# Reading the interface of a minibinder for shikimate kinase

The target is shikimate kinase from Geminocystaceae: MAKILIFGNSSSGKSTLAQKIVKTYHFSPLDLDTIAWKPELQNPQRRSFEDSCQDILDFTKDKSDWVMEGCYGDLISFIGNYCDRLIFLNPDIETCVQNCRQRPWESHKYDSLEAQNANLEMLVKWIKDYYIRDDEFSLSAHRQIFDSFKGKKVEYNHNWEEKEVFSWLNPLD

The starting binder has 64 residues and four helices: MELTVIEALFRFAVFVLLEENPEYTEEEVEAYVAEMSDEELREFFMENSDSPTGKKYMARYFAH

Here is the predicted structure of the unmutated complex.
């Protein structure tokens, strides 16, 4: 039984790792993208911190094990009070850019592969800015959260590998 | 591929201009942006992607 939080830059492999954990251990997944934003608005707006945190608490209420993943430093800091294990996926910028150029179609985010690829240069810009941002999506925000966490934690400075991650996860408490 | 990239830059420009100029309708802003060249759209993106308004767009679509 474990409560796992995965975070890092865009294209660092967060979603893929969460899906592997779900498939292996049958944990309940939460993608923070699904609760961070107000739905169906012309003008993108973050939900209030209180509303997003309430959805997180509601998700956890009946679950002894789960995996959450995202990049929202404010939400990640909050979830850090409830998780058993923290995984920081921190491959360098060049690796994240390579990952995004090689990604398969993400039909939950894009209507087509063509639509996904149309946004590629904007995504590359977003990935490259990770080191210089000063907001909740930044390396600086993620670094502070990771460094201050007192529980069991790991940082990978390369593309994660199944053997190393599941070796580190085993045994689950 | 080129058309699809230009469409993405168009949507970015419309979002930023509409947010910063709320007195205009989406249709009015789209008409203005439609007259921008491909080079002007790329320059607009580079100049505005780090602004407070541009960051809202970028985070919504690329923070994952």
């Amino acid at each position: 039984m474990a409560k796992i939080l995965i975070f890092g830059n865009s294209s660092s492999g967060k979603s893929t790792l969460a899906q592997k954990i779900v498939k292996t251990y049958h944990f309940s997944p939460l993608d923070l993208d699904t609760i961070a934003w107000k739905p169906e608005l012309q003008n993108p707006q973050r939900r209030s911190f209180e509303d997003s945190c309430q959805d997180i608490l509601d998700f956890t209420k009946d679950k002894s094990d789960w995996v959450m993943e995202g990049c929202y430093g404010d939400l990640i800091s909050f979830i850090g009070n409830y998780c058993d294990r923290l995984i920081f996926l921190n491959p360098d910028i060049e690796t994240c850019v390579q990952n995004c150029r090689q990604r398969p179609w993400e039909s939950h985010k894009y209507d087509s592969l063509e639509a996904q690829n149309a946004n590629l240069e904007m995504l590359v810009k977003w990935i490259k800015d990770y080191y210089i941002r000063d907001d909740e999506f930044s390396l600086s925000a993620h670094r502070q959260i990771f460094d201050s966490f007192k529980g069991k934690k790991v940082e990978y400075n390369h593309n994660w590998e199944e053997k190393e991650v599941f070796s580190w996860l085993n045994p689950l408490d | 591929m080129e058309l699809t990239v230009i469409e993405a830059l168009f949507r970015f420009a419309v979002f930023v201009l509409l947010e910063e100029n709320p007195e205009y309708t989406e249709e009015e802003v789209e008409a203005y942006v439609a007259e921008m060249s491909d080079e002007e759209l790329r320059e607009f993106f580079m100049e505005n992607s780090d602004s407070p308004t541009g960051k809202k767009y970028m985070a919504r679509y690329f923070a994952h």

The site on the target combines nonpolar side chains (Trp37, Met122, Leu123, Trp126 and Phe137), a loop running through Gln42, Asn43 and Pro44, and charged residues including Lys125, Asp129 and Arg133. The starting binder meets it mainly with helix 4 and the tail that follows.

Every structure and binding effect described here is a computational prediction, not a measurement. Each candidate makes one or two changes to the parent sequence, meaning the best binder so far, and is compared with it.

## 1. Lys55→Gln

With Lys55→Gln, predicted binding improves. On helix 4, the lysine only grazes target Trp126 and Asp134, whereas glutamine hydrogen-bonds to target Arg133. A neutral amide plausibly suits that arginine better than another positive charge does. Although binder Val5 loses contact with target Ala118, the change is carried forward.

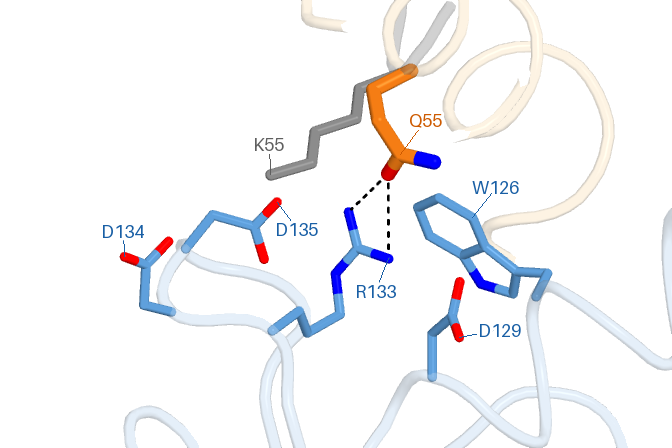
Lys55→Gln, with the old side chain gray, the new one orange, and target residues including Trp126, Arg133 and Asp134 blue. These views use one predicted model apiece and draw its polar contacts as dashes; the text goes by what most predictions agree on, which may be fewer bonds.

## 2. Leu9→Ile and Ala59→Trp

With Leu9→Ile and Ala59→Trp, the binder is expected to bind far less tightly. In the parent sequence, Leu9 on helix 1 rests against target Met122, and Ala59 on helix 4 sits among target Trp37, Trp126 and Phe137. Tryptophan may overfill that space, but the candidate cannot be placed reliably on the target, so this remains a guess. Neither change is kept.

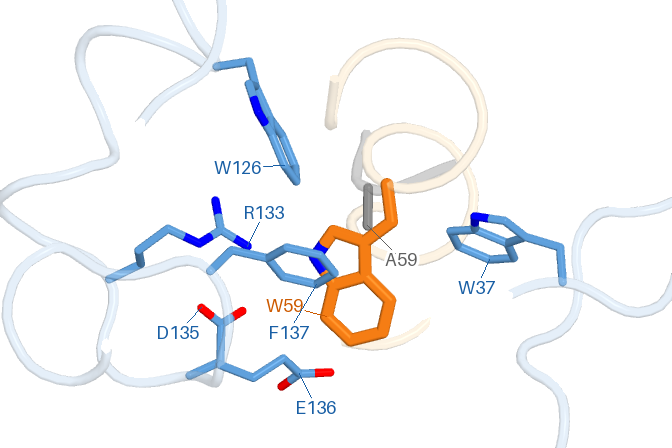
Ala59→Trp among target Trp37, Trp126 and Phe137.

## 3. Phe15→Asn and Lys56→Ala

With Phe15→Asn and Lys56→Ala in place, modelled binding is stronger than for the parent sequence. Position 15 on helix 1 trades packing against target Pro44 for a hydrogen bond to the backbone of target Gln42. Position 56 on helix 4 makes only glancing contact before and after.

The binder also shifts, bringing its Leu3 onto target Leu41 and its Arg42 onto target Asn119, while its Phe62 gives up some contacts. An amide may suit the loop's polar groups, though either change could be responsible. Both are carried forward.

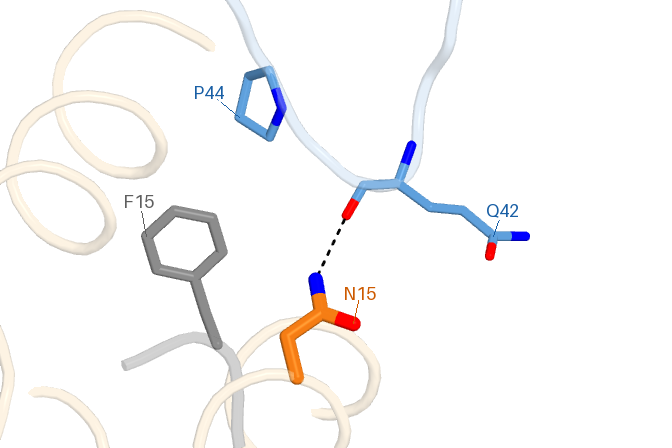
Phe15→Asn beside target Gln42 and Pro44.

## 4. Arg42→Tyr

For Arg42→Tyr, predicted binding shows no clear movement either way. This helix 3 position keeps contact with target Ala118 and exchanges target Asn119 for Met122, a reasonable partner for an aromatic ring. Hydrogen bonds to target Asn43 appear, and one to the backbone of target Leu41 disappears. The trades apparently balance, and the parent sequence stands.

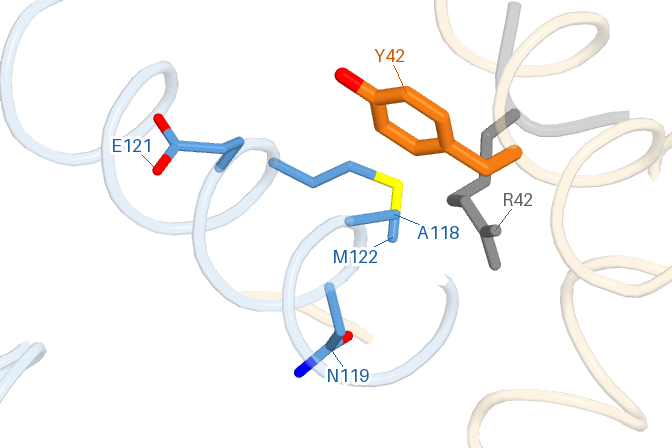
Arg42→Tyr near target Ala118, Asn119 and Met122.

## 5. Gln55→Tyr and Met58→Ile

If Gln55→Tyr and Met58→Ile are applied, binding is predicted to go down. Tyrosine forfeits the hydrogen bond to target Arg133. Isoleucine still meets target Trp126 but loses target Met122, perhaps because its branched side chain lacks methionine's reach. Either loss on helix 4 could matter, and both changes are dropped.

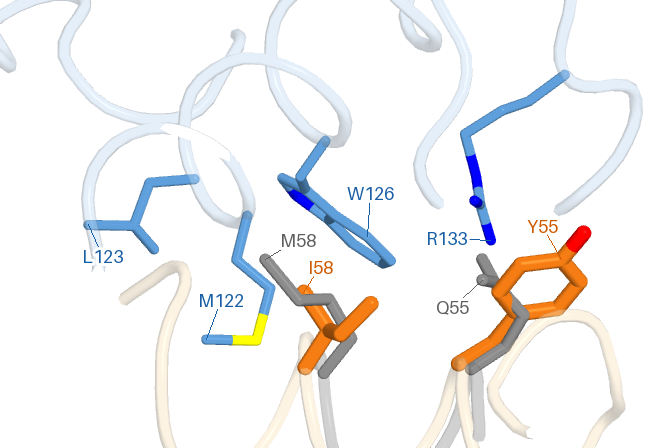
Gln55→Tyr and Met58→Ile with target Met122, Trp126 and Arg133.

## 6. Asn48→Trp and Ser49→Met

With Asn48→Trp and Ser49→Met, computed binding suffers badly. Neither original residue, at the end of helix 3 and in the following loop, holds a steady contact with the target. The candidate has no dependable bound structure, so contacts cannot explain the loss. The pair is discarded.

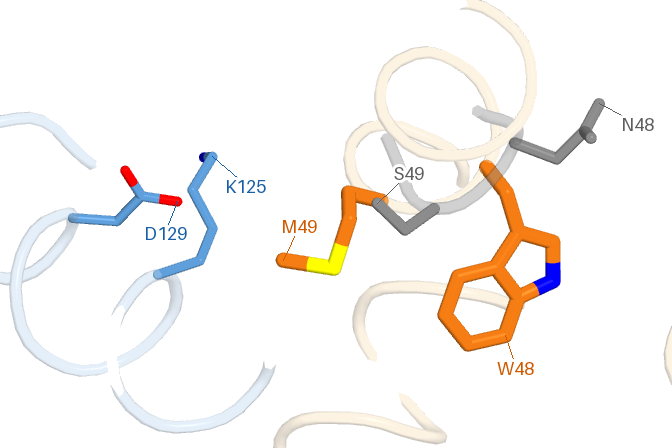
Asn48→Trp and Ser49→Met near target Lys125 and Asp129.

## 7. Leu3→Ile

With Leu3→Ile, the binder is expected to bind about as tightly as before. Near the binder's amino terminus, leucine lies against target Leu41, while isoleucine only brushes target Leu41, His108 and Lys109. Binder Glu2 and Arg11 pick up contacts with target His108 and Leu41, respectively, which may compensate. Leucine stays.

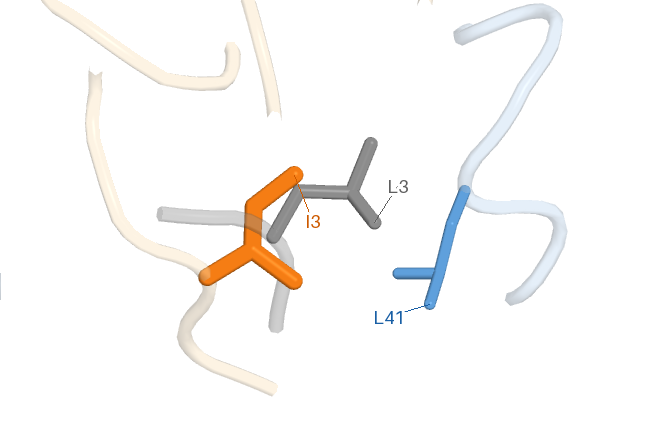
Leu3→Ile beside target Leu41.

## 8. Val5→Pro and Ser49→Tyr

With Val5→Pro and Ser49→Tyr in place, predicted binding is far stronger than for the parent sequence. Proline, often comfortable at the start of a helix, keeps valine's contact with target Tyr110 and adds target Lys109. Where serine has no lasting partner, tyrosine lies against target Lys125 and hydrogen-bonds to target Asp129 and the backbone of target Trp126.

The ring and hydroxyl seem to bridge a gap too wide for serine, although the two changes' contributions cannot be separated. Binder Asn15 also moves its hydrogen bond from target Gln42 to Asn43. Both changes are carried forward.

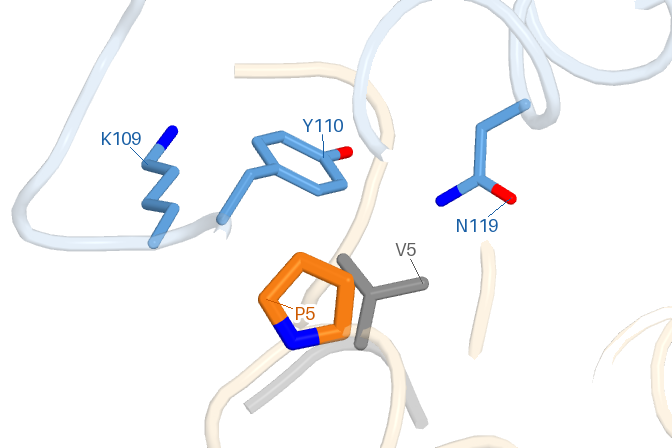
Val5→Pro with target Lys109, Tyr110 and Asn119.

## 9. Gln55→Trp and Ala59→Trp

For Gln55→Trp and Ala59→Trp, the direction of predicted binding is sharply downward. Binder Trp55 leans on target Trp126 and Arg133 but lacks glutamine's hydrogen bond. Binder Trp59 keeps alanine's aromatic neighbours and adds others, including hydrogen bonds to target Asp33 and Tyr72.

More contacts need not mean a better fit. Binder Pro5 and Arg42 each lose a partner, suggesting that the bulk disturbs how the binder sits. Neither change is kept.

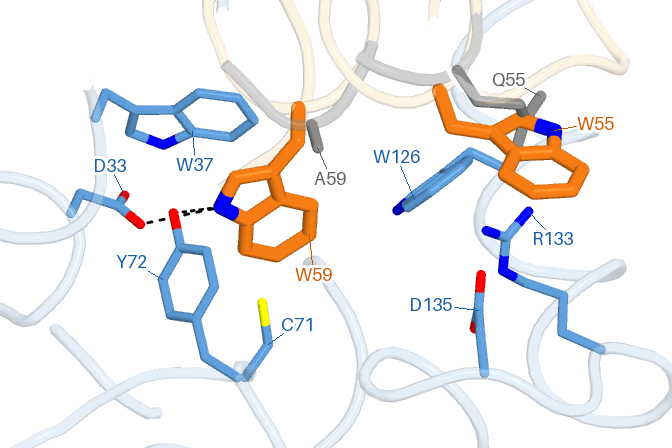
Gln55→Trp and Ala59→Trp among target Asp33, Trp37, Tyr72, Trp126 and Arg133.

## 10. Leu9→Arg and Glu26→Leu

If Leu9→Arg and Glu26→Leu are applied, binding is expected to fall. Arginine settles against target Met122, which Leu9 by now only skims. On helix 2, position 26 goes from no steady contact to grazing target Gln42. The binder shifts, gaining some contacts but separating its Pro5 from target Lys109 and breaking its Asn15 hydrogen bond to target Asn43. That rearrangement may be the cost, and the parent sequence stands.

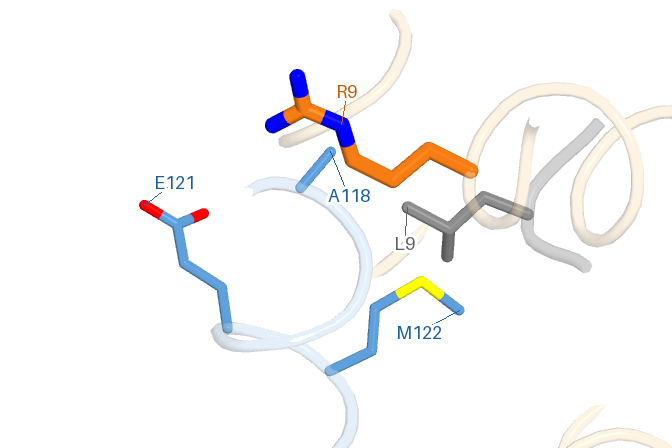
Leu9→Arg near target Ala118, Glu121 and Met122, with the old binder superimposed on the new pose.

## 11. Asn15→Leu and Arg60→Trp

With Asn15→Leu and Arg60→Trp, modelled binding suffers severely. A leucine side chain cannot make asparagine's hydrogen bond to target Asn43, and rigid tryptophan may fit poorly where flexible Arg60, on helix 4, meets target Trp37 and Pro44. No trustworthy placement emerges to check either idea. Both changes are dropped.

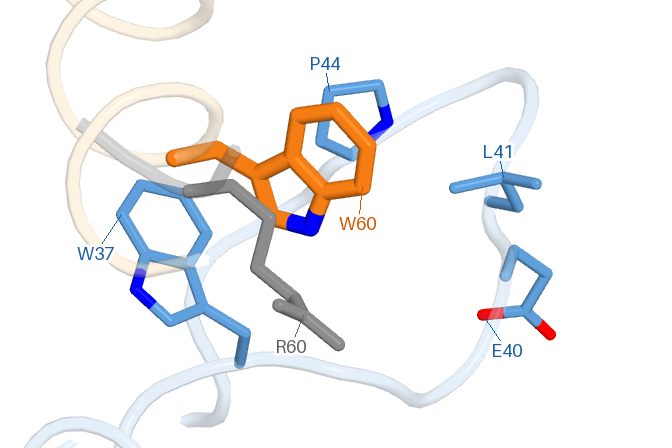
Arg60→Trp near target Trp37, Glu40, Leu41 and Pro44.

## 12. Met58→Phe and Arg60→Lys

With Met58→Phe and Arg60→Lys, the binder is expected to bind roughly as tightly. Position 58 still touches target Met122, Leu123 and Trp126, and position 60 still touches target Trp37 and Pro44. Preserving a nonpolar side chain at one and a long, positive one at the other appears sufficient, even though binder Tyr49 loses its hydrogen bond to the target backbone. The parent sequence is retained.

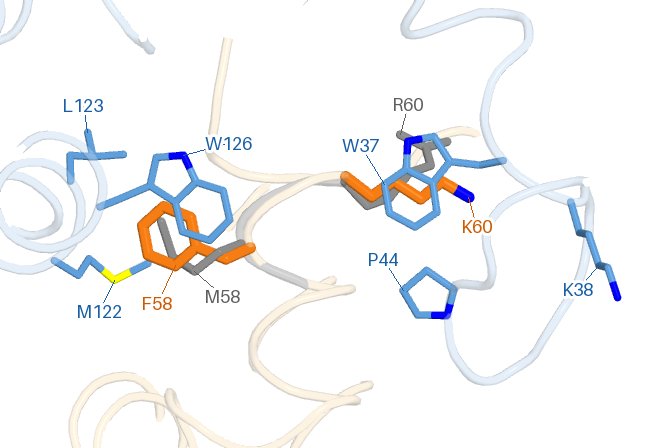
Met58→Phe and Arg60→Lys with target Trp37, Pro44, Met122, Leu123 and Trp126.

## 13. Asn15→Val and Arg42→Lys

With Asn15→Val and Arg42→Lys in place, computed binding is weaker than for the parent sequence. Valine touches target Gln42 and Asn43 without asparagine's hydrogen bond. Lysine loses arginine's packing against target Ala118 and Asn119, despite having the same charge. The binder also shifts, so the cost may be spread across the interface. Neither change is kept.

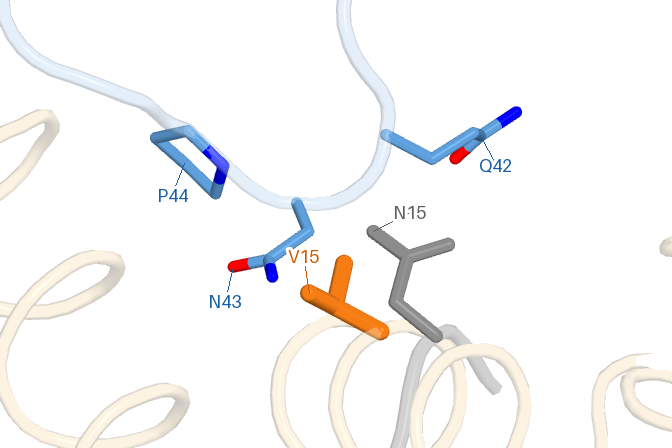
Asn15→Val beside target Gln42, Asn43 and Pro44, with the old binder superimposed on the new pose.

## 14. Ala34→Asp

For Ala34→Asp, predicted binding stays about level. Neither side chain makes a lasting target contact from this spot on helix 2, so the new charge probably just meets solvent. Alanine stays.

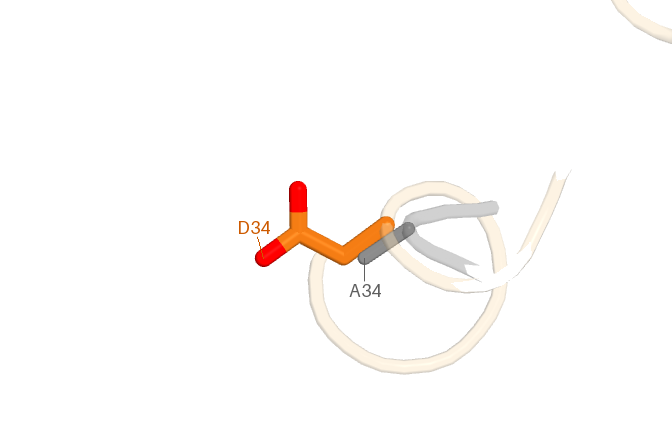
Ala34→Asp, with no target residue close enough to draw.

## 15. Arg60→Glu

If Arg60→Glu is applied, binding is predicted to drop steeply. Glutamate still lies against target Trp37 and Pro44, but binder Thr53 and Tyr57 lose interactions with target Asn43, and binder Tyr49 loses its bond to the backbone of target Trp126.

Since lysine is tolerated in candidate 12, charge reversal is the likely cause. The contacts show no lost salt bridge, however, so the mechanism is uncertain. Arginine stays.

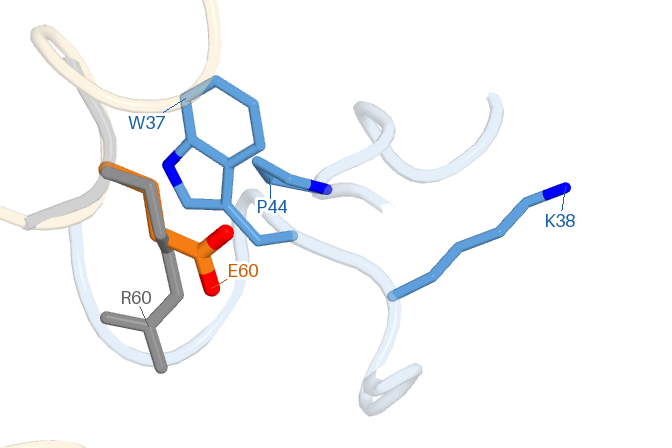
Arg60→Glu near target Trp37, Lys38 and Pro44.

## 16. Pro5→Ile and Leu9→Phe

With Pro5→Ile and Leu9→Phe, predicted binding suffers greatly. Isoleucine keeps target Tyr110 but loses target Lys109, while phenylalanine meets target Met122 more fully than leucine does. Farther away, binder Tyr49 loses its hydrogen bonds to target Trp126 and Asp129, suggesting that altering helix 1 unsettles other parts of the interface. The pair is discarded.

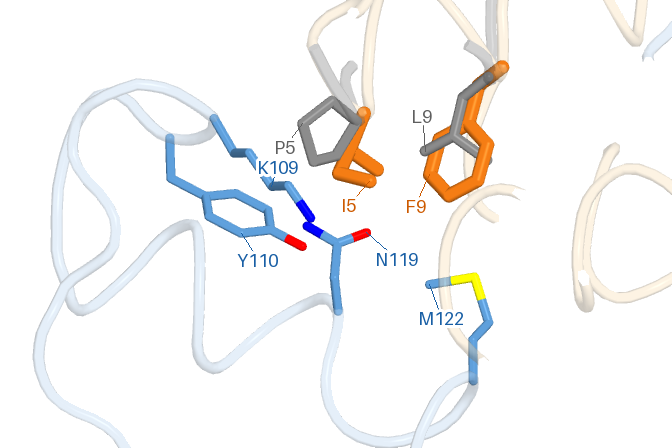
Pro5→Ile and Leu9→Phe with target Lys109, Tyr110, Asn119 and Met122.

## 17. Arg11→Leu and Ala63→Leu

With Arg11→Leu and Ala63→Leu, the binder is expected to bind about as tightly as the parent sequence. On helix 1, Leu11 gains contact with target Gln42, where arginine has no steady partner. In the tail, Leu63 keeps target Trp126 but loses alanine's backbone hydrogen bond to target Ser10. Binder Tyr49 also loses its bond to target Asp129, while binder Tyr61 gains one to the backbone of target Gln42. These effects may cancel, and neither change is kept.

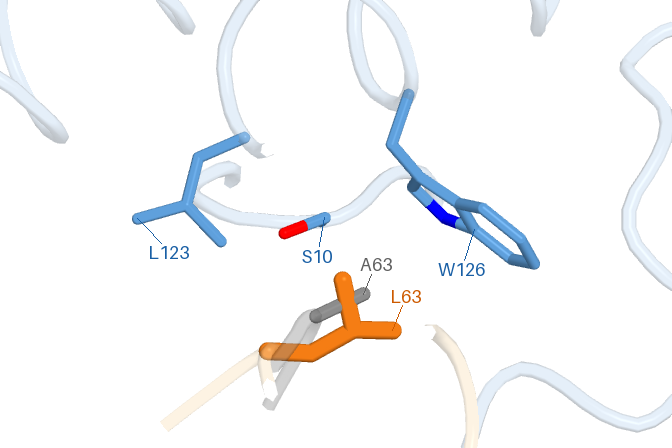
Ala63→Leu near target Ser10, Leu123 and Trp126.

## The resulting binder

The best design is candidate 8, which carries Val5→Pro, Phe15→Asn, Ser49→Tyr, Lys55→Gln and Lys56→Ala. Its interface is modelled with confidence, and it is predicted to bind far better than the starting binder.

Its sequence is: MELTPIEALFRFAVNVLLEENPEYTEEEVEAYVAEMSDEELREFFMENYDSPTGQAYMARYFAH

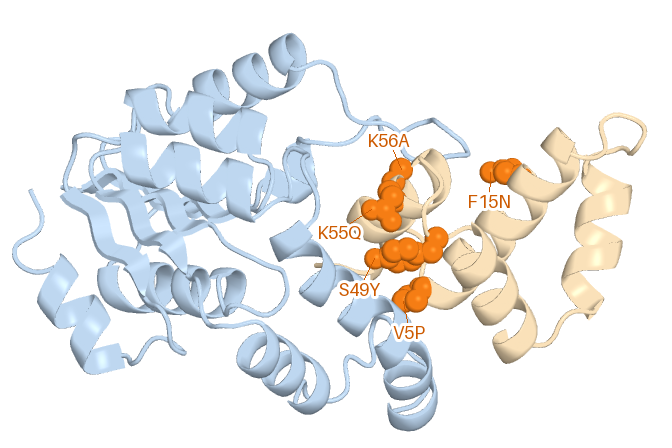
The whole final complex, with the target pale blue, the binder pale orange, and side chains that differ from the start shown as orange spheres.

## What this target wants from a binder

The predictions favor a nonpolar face on helix 4, with binder positions 58, 59 and 62 covering the patch around target Met122 and Trp126. Position 58 appears to accept methionine or phenylalanine, while small Ala59 fits among the target's aromatic rings. Position 60 favors arginine or lysine beside target Trp37 and Pro44. The binder's tail adds hydrogen bonds to target Ser10, Asp33 and Arg103.

Around that core, the predictions favor neutral side chains that can hydrogen-bond. Binder Gln55, facing target Arg133, is the one gain isolated by a single change. Binder Asn15 at target Asn43 and binder Tyr49 at target Lys125, Trp126 and Asp129 are supported as parts of pairs, as are the binder's compact Ala56 and Pro5.

The clearest thing to avoid is glutamate at binder position 60. Tryptophan at 59, nonpolar replacements for Asn15, aromatic replacements for Gln55 and changes to Leu9 all recur in candidates with weaker predicted binding, though always alongside a second change. The pairing of Trp48 with Met49 is also strongly disfavored, for reasons the contacts do not reveal.